Biochemist: What surface does the binder cover on our target, a helix-turn-helix transcriptional regulator from Burkholderia cenocepacia? These are the sequences.

Target: MSSNDGHEAAIPCRTIVIGKADVQSGAYAHIDMLPDDALLRIDAVLAFVPMSRSTWDRGVRRGEFPRALRLAPHIHVWRVPDIRLVLAGNLQNQQAKPSCAAGTPEGSSL

Starting minibinder: SIILRRMIKKMRREFKKLLKNTEKVYKALGGRISGDELMDLFNDFQSDLNTEFERILKERGYSLDEMDEVFDKVDKVFDELKRDYKRFLKRLMQ

A model of the two together, with the target as the first chain:
């Protein structure tokens, strides 16, 4: 079923978009409760990832955190698996630990 | 610092424009828009200013650590504005 086009460029109708209210309701108290294809608004991301919005935005621009998908003109979202990697403390390309990332640049061969 | 004061003044000016735009959008849609969708407007406002502020600080030669110190203070102002925005939405949507 998933091998028709290879990737979903944008699938707004079937994908669950999670906001802060959904997290606060307790339905998704832990990110492991979310389906892999769910999408998170920034307020939901920051409910799971304990940092300021500015720290997050800088990390995204520097390639330390995943870039947002633009689902609609005013809607920016993140994929659940990408946020799980941030929470696990894994370095994606650069570092989520800005203070002591030994060997950081050679991991990506950008 | 002088740069921080200018940034905060700009944040407050742009916030007033955001409130007017939010009211315009809400009325244009006849109130058929959720609070989460209206919060997307605030989140775009914050993202746009963060992008501009980082560009300005980089042009002024700020290190990453120096930018982090500035943004710690900027974030406190955004938190205040976010609370004000939520109160504004509550009144607007009632």
């Amino acid at each position: 079923m998933s091998s028709n086009d290879g990737h979903e460029a944008a699938i707004p109708c079937r994908t669950i978009v999670i906001g802060k209210a959904d997290v606060q309701s307790g339905a998704y108290a832990h990110i492991d409760m979310l389906p892999d294809d769910a999408l998170l608004r920034i307020d939901a991301v920051l409910a799971f990832v304990p940092m300021s919005r500015s720290t997050w935005d800088r990390g995204v621009r520097r390639g330390e955190f995943p870039r947002a998908l633009r689902l609609a003109p005013h809607i920016h979202v993140w994929r659940v698996p990408d946020i799980r990697l941030v929470l696990a403390g894994n370095l994606q390309n650069q570092q989520a630990k800005p203070s002591c990332a030994a060997g950081t640049p050679e991991g990506s061969s950008l | 610092s002088i740069i921080l004061r200018r940034m905060i003044k700009k944040m407050r000016r742009e916030f007033k424009k955001l409130l007017k735009n939010t009211e315009k959008v809400y009325k244009a849609l006849g109130g058929r828009i959720s609070g989460d969708e209206l919060m997307d407007l605030f989140n775009d406002f914050q993202s746009d200013l963060n992008t501009e502020f980082e560009r300005i600080l980089k042009e002024r030669g700020y290190s990453l650590d120096e930018m982090d110190e500035v943004f710690d203070k900027v974030d406190k102002v955004f938190d205040e504005l976010k609370r004000d925005y939520k109160r504004f939405l509550k009144r607007l949507m009632q």

Structural biologist: It covers an arginine-rich patch. The target's R53, R58, R61 and R62 sit in helices, as do its acidic D43 and D57, while R41, H74 and H76 lie in neighboring loop and strand segments. The 94-residue binder meets them with its second and third helices. Every structure and binding effect we discuss is predicted, and none is measured. Each round makes an edit to the baseline, the best design so far.

Biochemist: We begin with D40Q, in the binder's second helix. What does the aspartate touch, and how does the edit fare?

Structural biologist: D40 forms a salt bridge with the target's R41 and rests against its H74 and I75. The edit ranks far better and becomes the baseline. Q40 lies against R41 and hydrogen-bonds to the target's D43, and the pose shifts. Binder S47 now engages the target's R53 and H76, and binder D48 hydrogen-bonds to target H74. Meanwhile, binder N50 and T51 let go of target S54 and R61, respectively. Removing a negative charge near D43 may help, but so may the new seating as a whole.

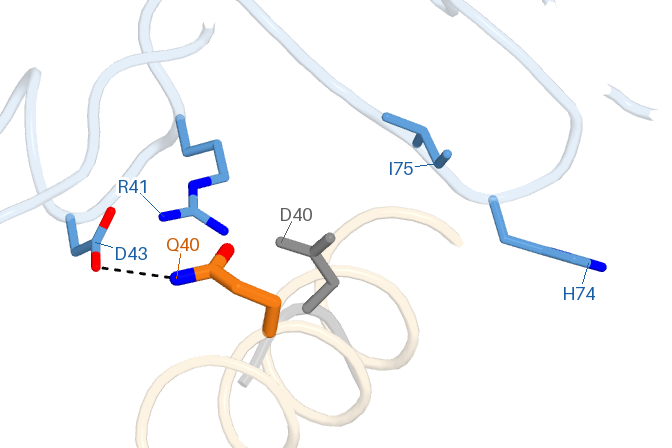
D40Q with target R41, D43, H74 and I75; in the close-ups, the old side chain is gray, the new one orange and the target's residues blue. Only one of the repeated predictions is pictured each time, with dashes for its possible hydrogen bonds; the discussion ignores those that don't recur across predictions.

Biochemist: With Q40 in place, what about D65E in the third helix?

Structural biologist: D65 makes a salt bridge to the target's R62. The variant ranks about the same, so the baseline stands. E65 only grazes R62, which suggests that this particular bridge contributes little.

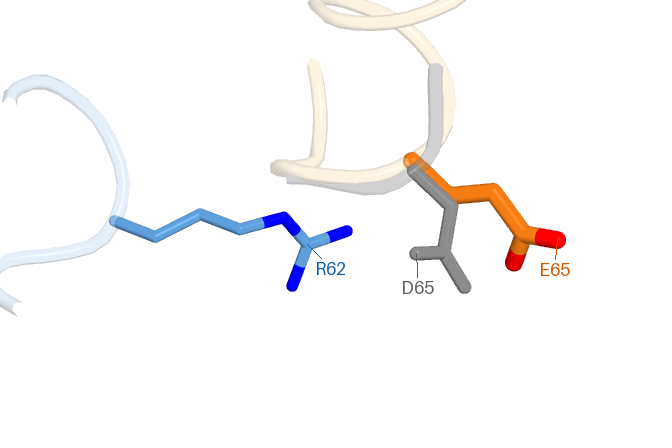
D65E beside the target's R62.

Biochemist: One turn along that helix, what does D68Y do?

Structural biologist: D68 rests against the target's R58 and forms salt bridges with its R61 and R62. With tyrosine, the design is predicted to bind far worse. No reliable pose emerges, so there are no new contacts to read. A bulky, neutral ring probably cannot replace a compact negative charge among these arginines.

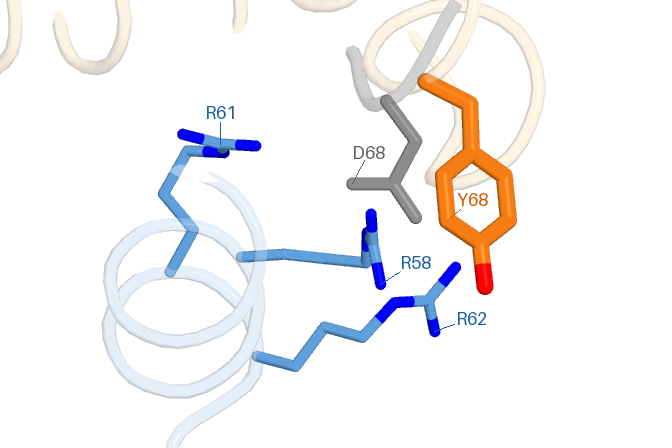
D68Y overlaid on the baseline pose, with target R58, R61 and R62.

Biochemist: And D75L, farther down the third helix?

Structural biologist: In the baseline, binder D75 sits close to the target's D57, a like charge. The edit is computed to be strongly unfavorable, and the binder's placement becomes uncertain. Leucine removes the apparent repulsion, but it may put a nonpolar group where the surroundings call for a polar one.

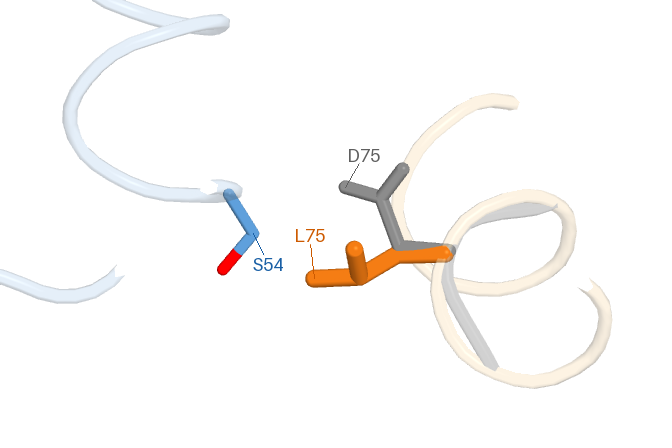
D75L overlaid on the baseline pose, near target S54.

Biochemist: Back at binder position 68, how does D68E do?

Structural biologist: The aspartate there touches the target's R58 and pairs with R61 and R62. Glutamate ranks worse. It lies against R58 and R62 and keeps the bridge to R62, but loses the one to R61. Binder D65 also loses its bridge to R62, and binder N43 its backbone hydrogen bond with target R53. The charge is unchanged, so the extra methylene probably spoils the fit.

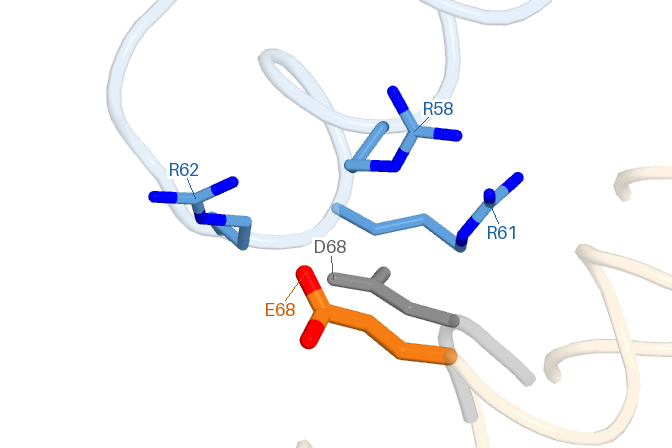
D68E among the target's R58, R61 and R62.

Biochemist: What happens with E54R, in the binder's second helix?

Structural biologist: E54 lies against the target's R61 and makes a salt bridge with R67, in a target loop. The design is predicted to bind much worse, with no dependable pose. Reversing the charge would set an arginine against the target's arginines, likely turning attraction into repulsion.

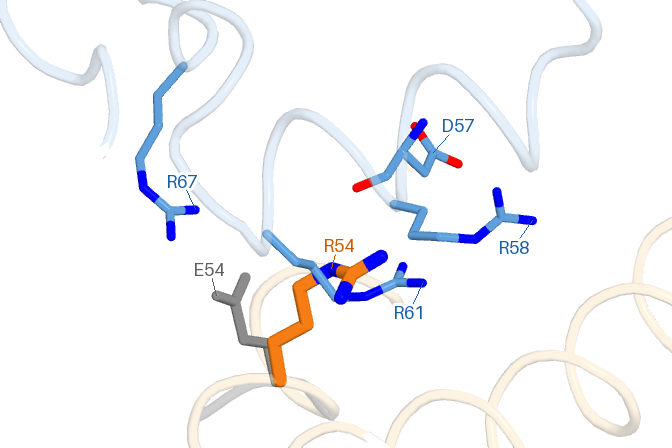
E54R overlaid on the baseline pose, with target D57, R58, R61 and R67.

Biochemist: How about D75Q?

Structural biologist: This again replaces the binder aspartate near the target's D57. The ranking is essentially unchanged, and D75 stays. Q75 settles against the target's S54. Since glutamine is tolerated and leucine is not, polarity seems to matter here more than charge. Relieving a like-charge pair brings no automatic gain.

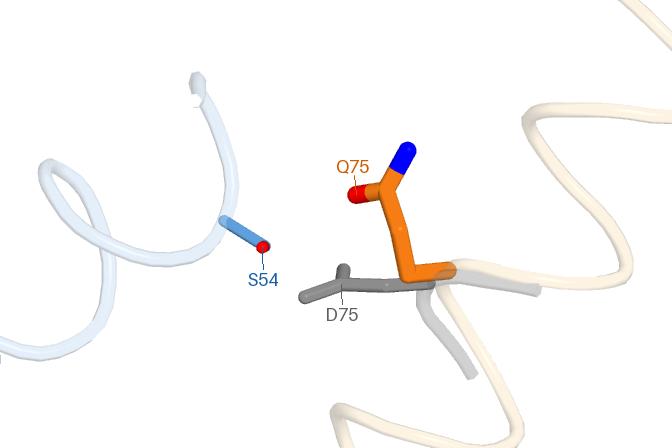
D75Q beside the target's S54.

Biochemist: What does E54N give?

Structural biologist: It replaces the glutamate that touches the target's R61 and bridges to R67. The result ranks far worse, and the complex cannot be placed with confidence. Asparagine is polar but shorter and neutral, so the lost charge, the lost reach or both could be responsible.

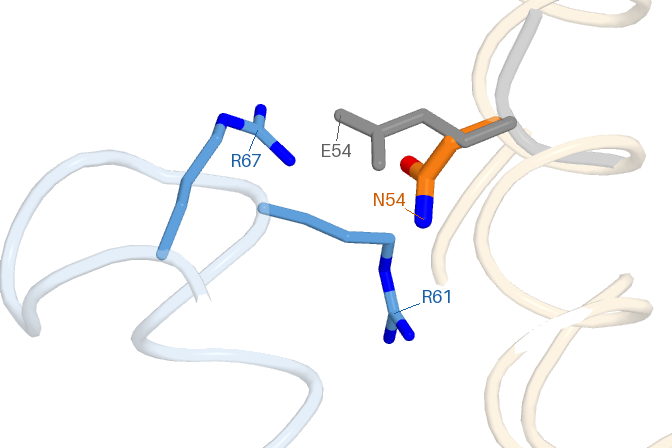
E54N overlaid on the baseline pose, with target R61 and R67.

Biochemist: Next is S47K, in the middle of the binder's second helix.

Structural biologist: S47 hydrogen-bonds to the target's R53 and sits against its H76. Lysine is computed to be highly unfavorable and leaves no trustworthy pose. A long, positive side chain may be too large for this spot, and R53 would be expected to repel it.

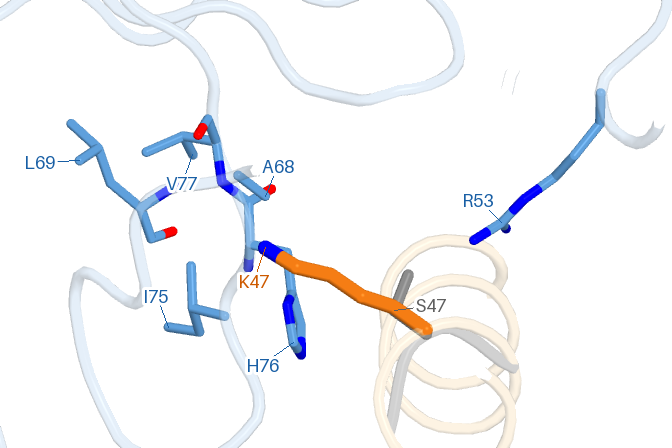
S47K overlaid on the baseline pose, with target R53, A68, L69, I75, H76 and V77.

Biochemist: And E54L?

Structural biologist: The starting point is again the binder glutamate against target R61, paired with R67. Leucine is predicted to bind far worse, also without a settled pose. It could in principle lie along an arginine's aliphatic stem, but it cannot form a salt bridge. Positive, neutral polar and hydrophobic replacements all fare badly, which points to the carboxylate as the important feature.

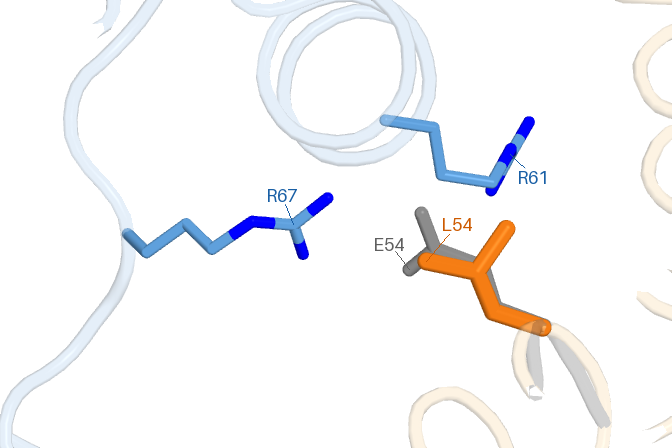
E54L overlaid on the baseline pose, with target R61 and R67.

Biochemist: What comes of Q40P?

Structural biologist: Binder Q40 rests on the target's R41 and hydrogen-bonds to its D43. Proline ranks about level with it, so Q40 is kept. P40 hardly reaches either partner, and proline often strains a helix, yet there is no clear cost. The earlier gain may therefore owe more to removing the aspartate than to glutamine's own contacts.

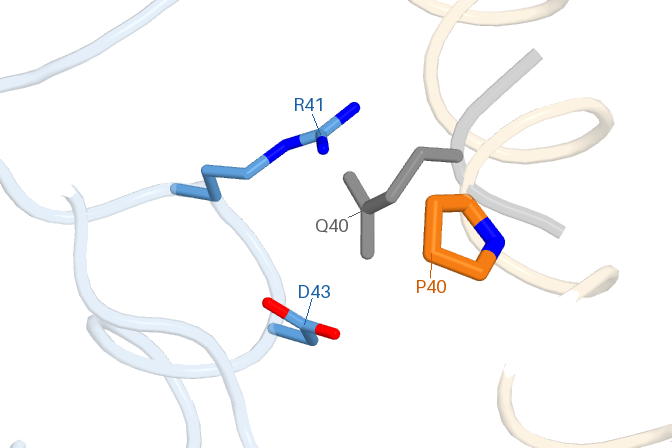
Q40P with the target's R41 and D43.

Biochemist: Turning to an aromatic residue in the third helix, how does F71I fare?

Structural biologist: F71 lies against the target's R61. With isoleucine, the modelled interface deteriorates. I71 still touches R61, so the contacts alone do not explain it. A flat ring may suit an arginine better than a branched aliphatic group does, possibly through a cation–pi interaction.

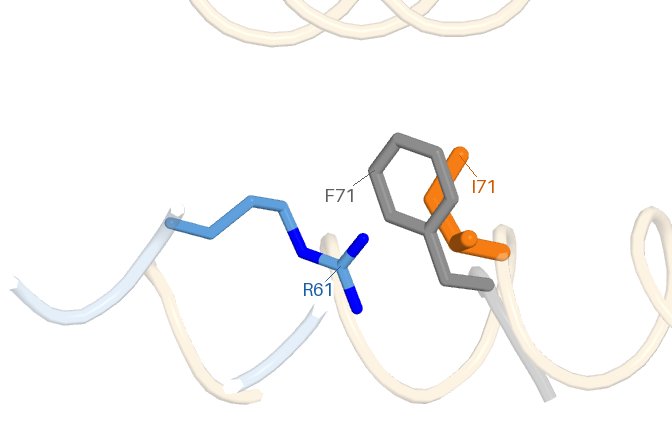
F71I against the target's R61.

Biochemist: What about N43W, in the binder's second helix?

Structural biologist: N43 touches the target's I42 and has a backbone hydrogen bond with its R53. The variant ranks worse. W43 preserves both interactions, leaving the cause unclear. The large ring may simply be harder to accommodate.

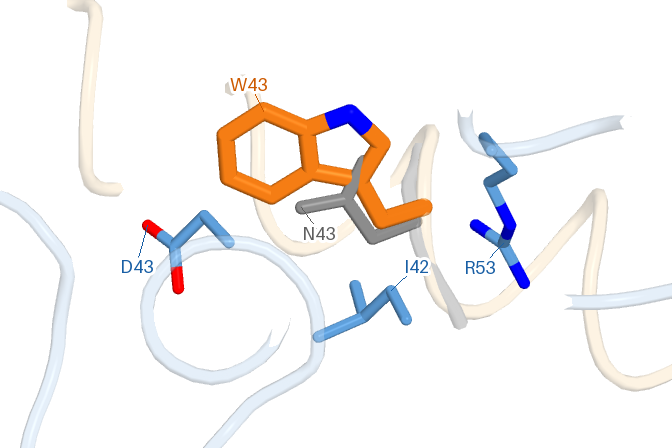
N43W with the target's I42, D43 and R53.

Biochemist: And F71N?

Structural biologist: This swaps out the ring resting on the target's R61, and the modelled interface deteriorates sharply. N71 still reaches R61, but the pose shifts. Binder N43 loses its backbone hydrogen bond with target R53, and binder D75 moves away from target D57. A small polar residue probably lacks the broad surface that helps seat this helix.

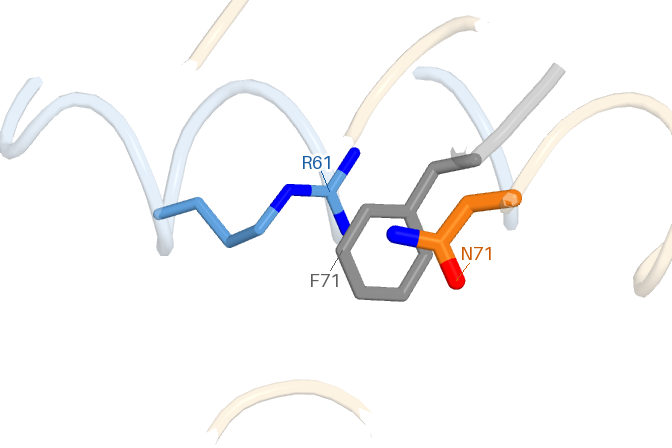
F71N against the target's R61.

Biochemist: How does D68H turn out?

Structural biologist: D68 is the binder residue held among the target's R58, R61 and R62. Histidine ranks far worse, and no convincing pose is found. It can hydrogen-bond, but it is larger and carries no negative charge, so it is probably a poor partner for that cluster.

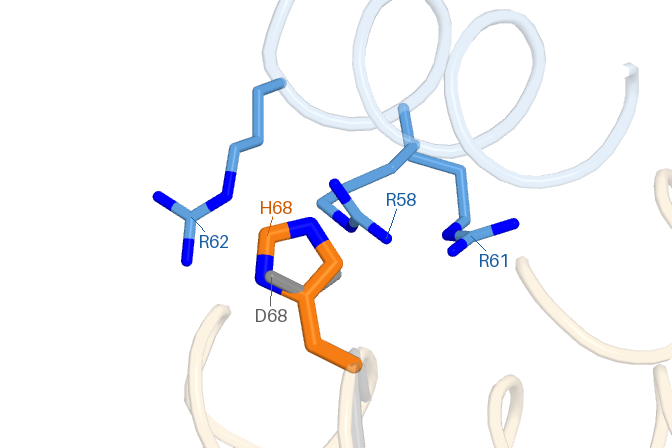
D68H overlaid on the baseline pose, with target R58, R61 and R62.

Biochemist: What does F71W do?

Structural biologist: It enlarges the ring that lies on the target's R61. The edit is computed to be very unfavorable. W71 keeps that contact, but binder L64 and D65 lose hold of target R62, and binder D68 no longer rests against target R58. The extra bulk may pry the neighboring part of the helix away. Taken with isoleucine and asparagine, this suggests a site matched to phenylalanine's size and shape.

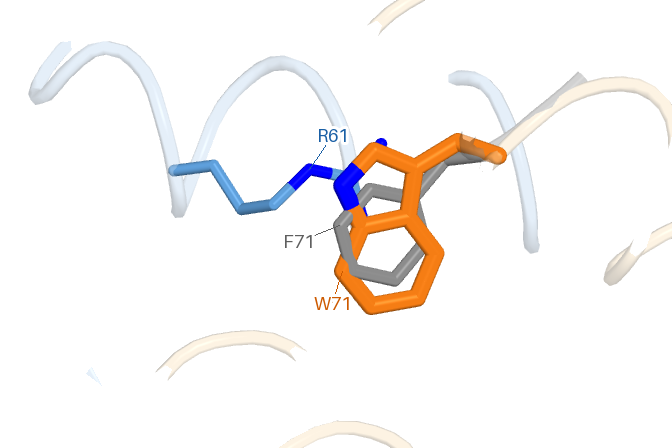
F71W against the target's R61.

Biochemist: What about S47A?

Structural biologist: The binder's serine hydrogen-bonds to target R53 and touches H76. Alanine is predicted to bind about equally well, and the baseline keeps S47. A47 stays against H76 without the hydrogen bond. Set beside the lysine result, this implies that being small and uncharged matters more than having a hydroxyl.

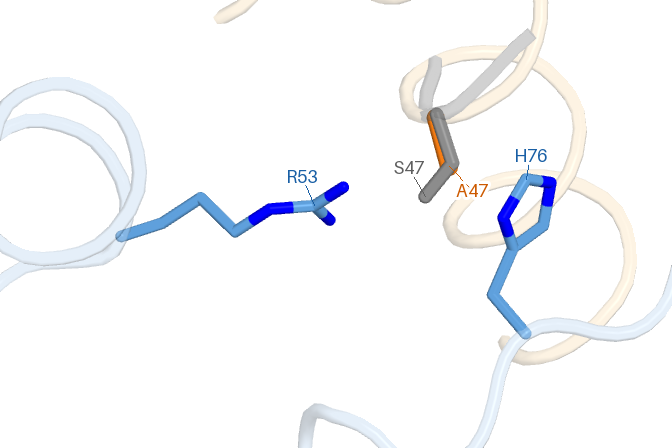
S47A with the target's R53 and H76.

Biochemist: A turn farther along the second helix, how does T51D fare?

Structural biologist: In the baseline, T51 only brushes the target's R70 and H76, both strand residues. The modelled interface improves, and this design becomes the baseline. D51 forms a salt bridge with R70, and binder D44 gains a hydrogen bond to the backbone of target H76. The likely benefit is that an underused position now gives a nearby arginine a charged partner.

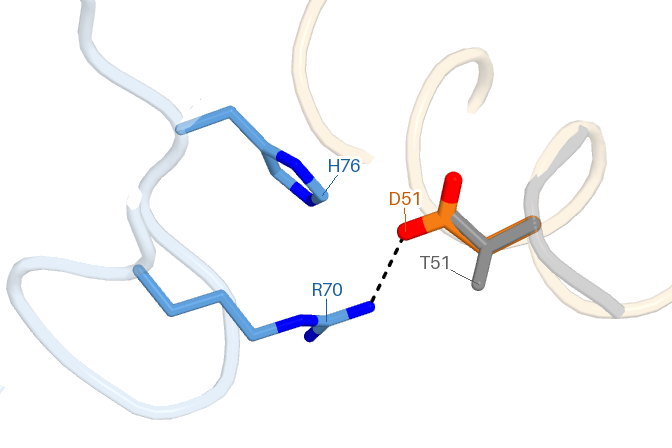
T51D with the target's R70 and H76.

Biochemist: On that baseline, with Q40 and D51, what does D68G do?

Structural biologist: D68 still lies against the target's R58 and bridges to R61 and R62. Glycine ranks far worse and yields no reliable pose. It removes the carboxylate and may also loosen the helix. Bulk cannot be the problem this time, so across the replacements at this position, a negative charge at aspartate's reach looks like the key.

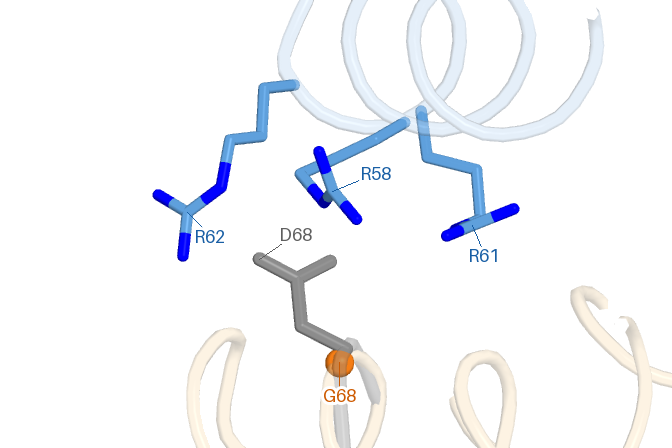
D68G overlaid on the baseline pose, with target R58, R61 and R62.

Biochemist: Which design comes out best overall?

Structural biologist: The one carrying D40Q and T51D. It ranks far better than the start, and its interface is predicted with confidence.

Final design: SIILRRMIKKMRREFKKLLKNTEKVYKALGGRISGDELMQLFNDFQSDLNDEFERILKERGYSLDEMDEVFDKVDKVFDELKRDYKRFLKRLMQ

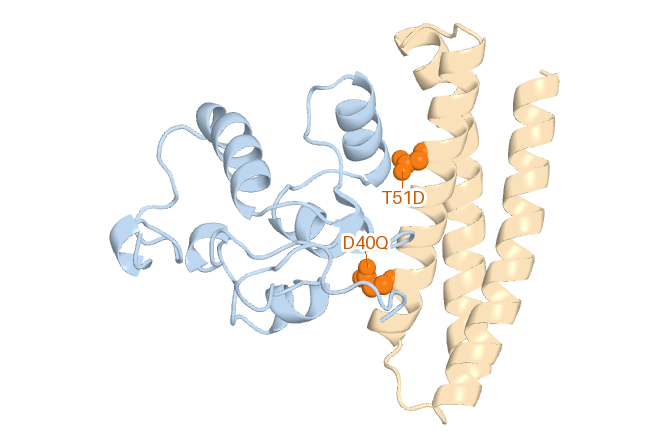
The whole final complex, with the target pale blue, the binder pale orange and the side chains changed by D40Q and T51D as orange spheres.

Biochemist: So what does this target want from a binder?

Structural biologist: The predictions favor carboxylates placed precisely against its arginines. Binder D68 serves the target's R61 and R62, binder E54 serves R67, and binder D51 serves R70. Even glutamate falls short at position 68. Binder F71 supplies a ring against target R61, and phenylalanine is preferred over the smaller and larger residues tried. Binder D44, D48 and D72 also contact the target in the final model, though no edit tests them.

Elsewhere on the binder, the predictions favor a small, uncharged residue at 47, a polar one at 75, and asparagine over tryptophan at 43. Position 65 accepts either acid. Acid is not preferred everywhere, however: at 40, near the target's D43, neutral glutamine or proline ranks above aspartate. The changes to avoid are positive charges at 47 or 54, leucine at 75, extra bulk at 43, 68 or 71, and any loss of the carboxylates at 54 and 68.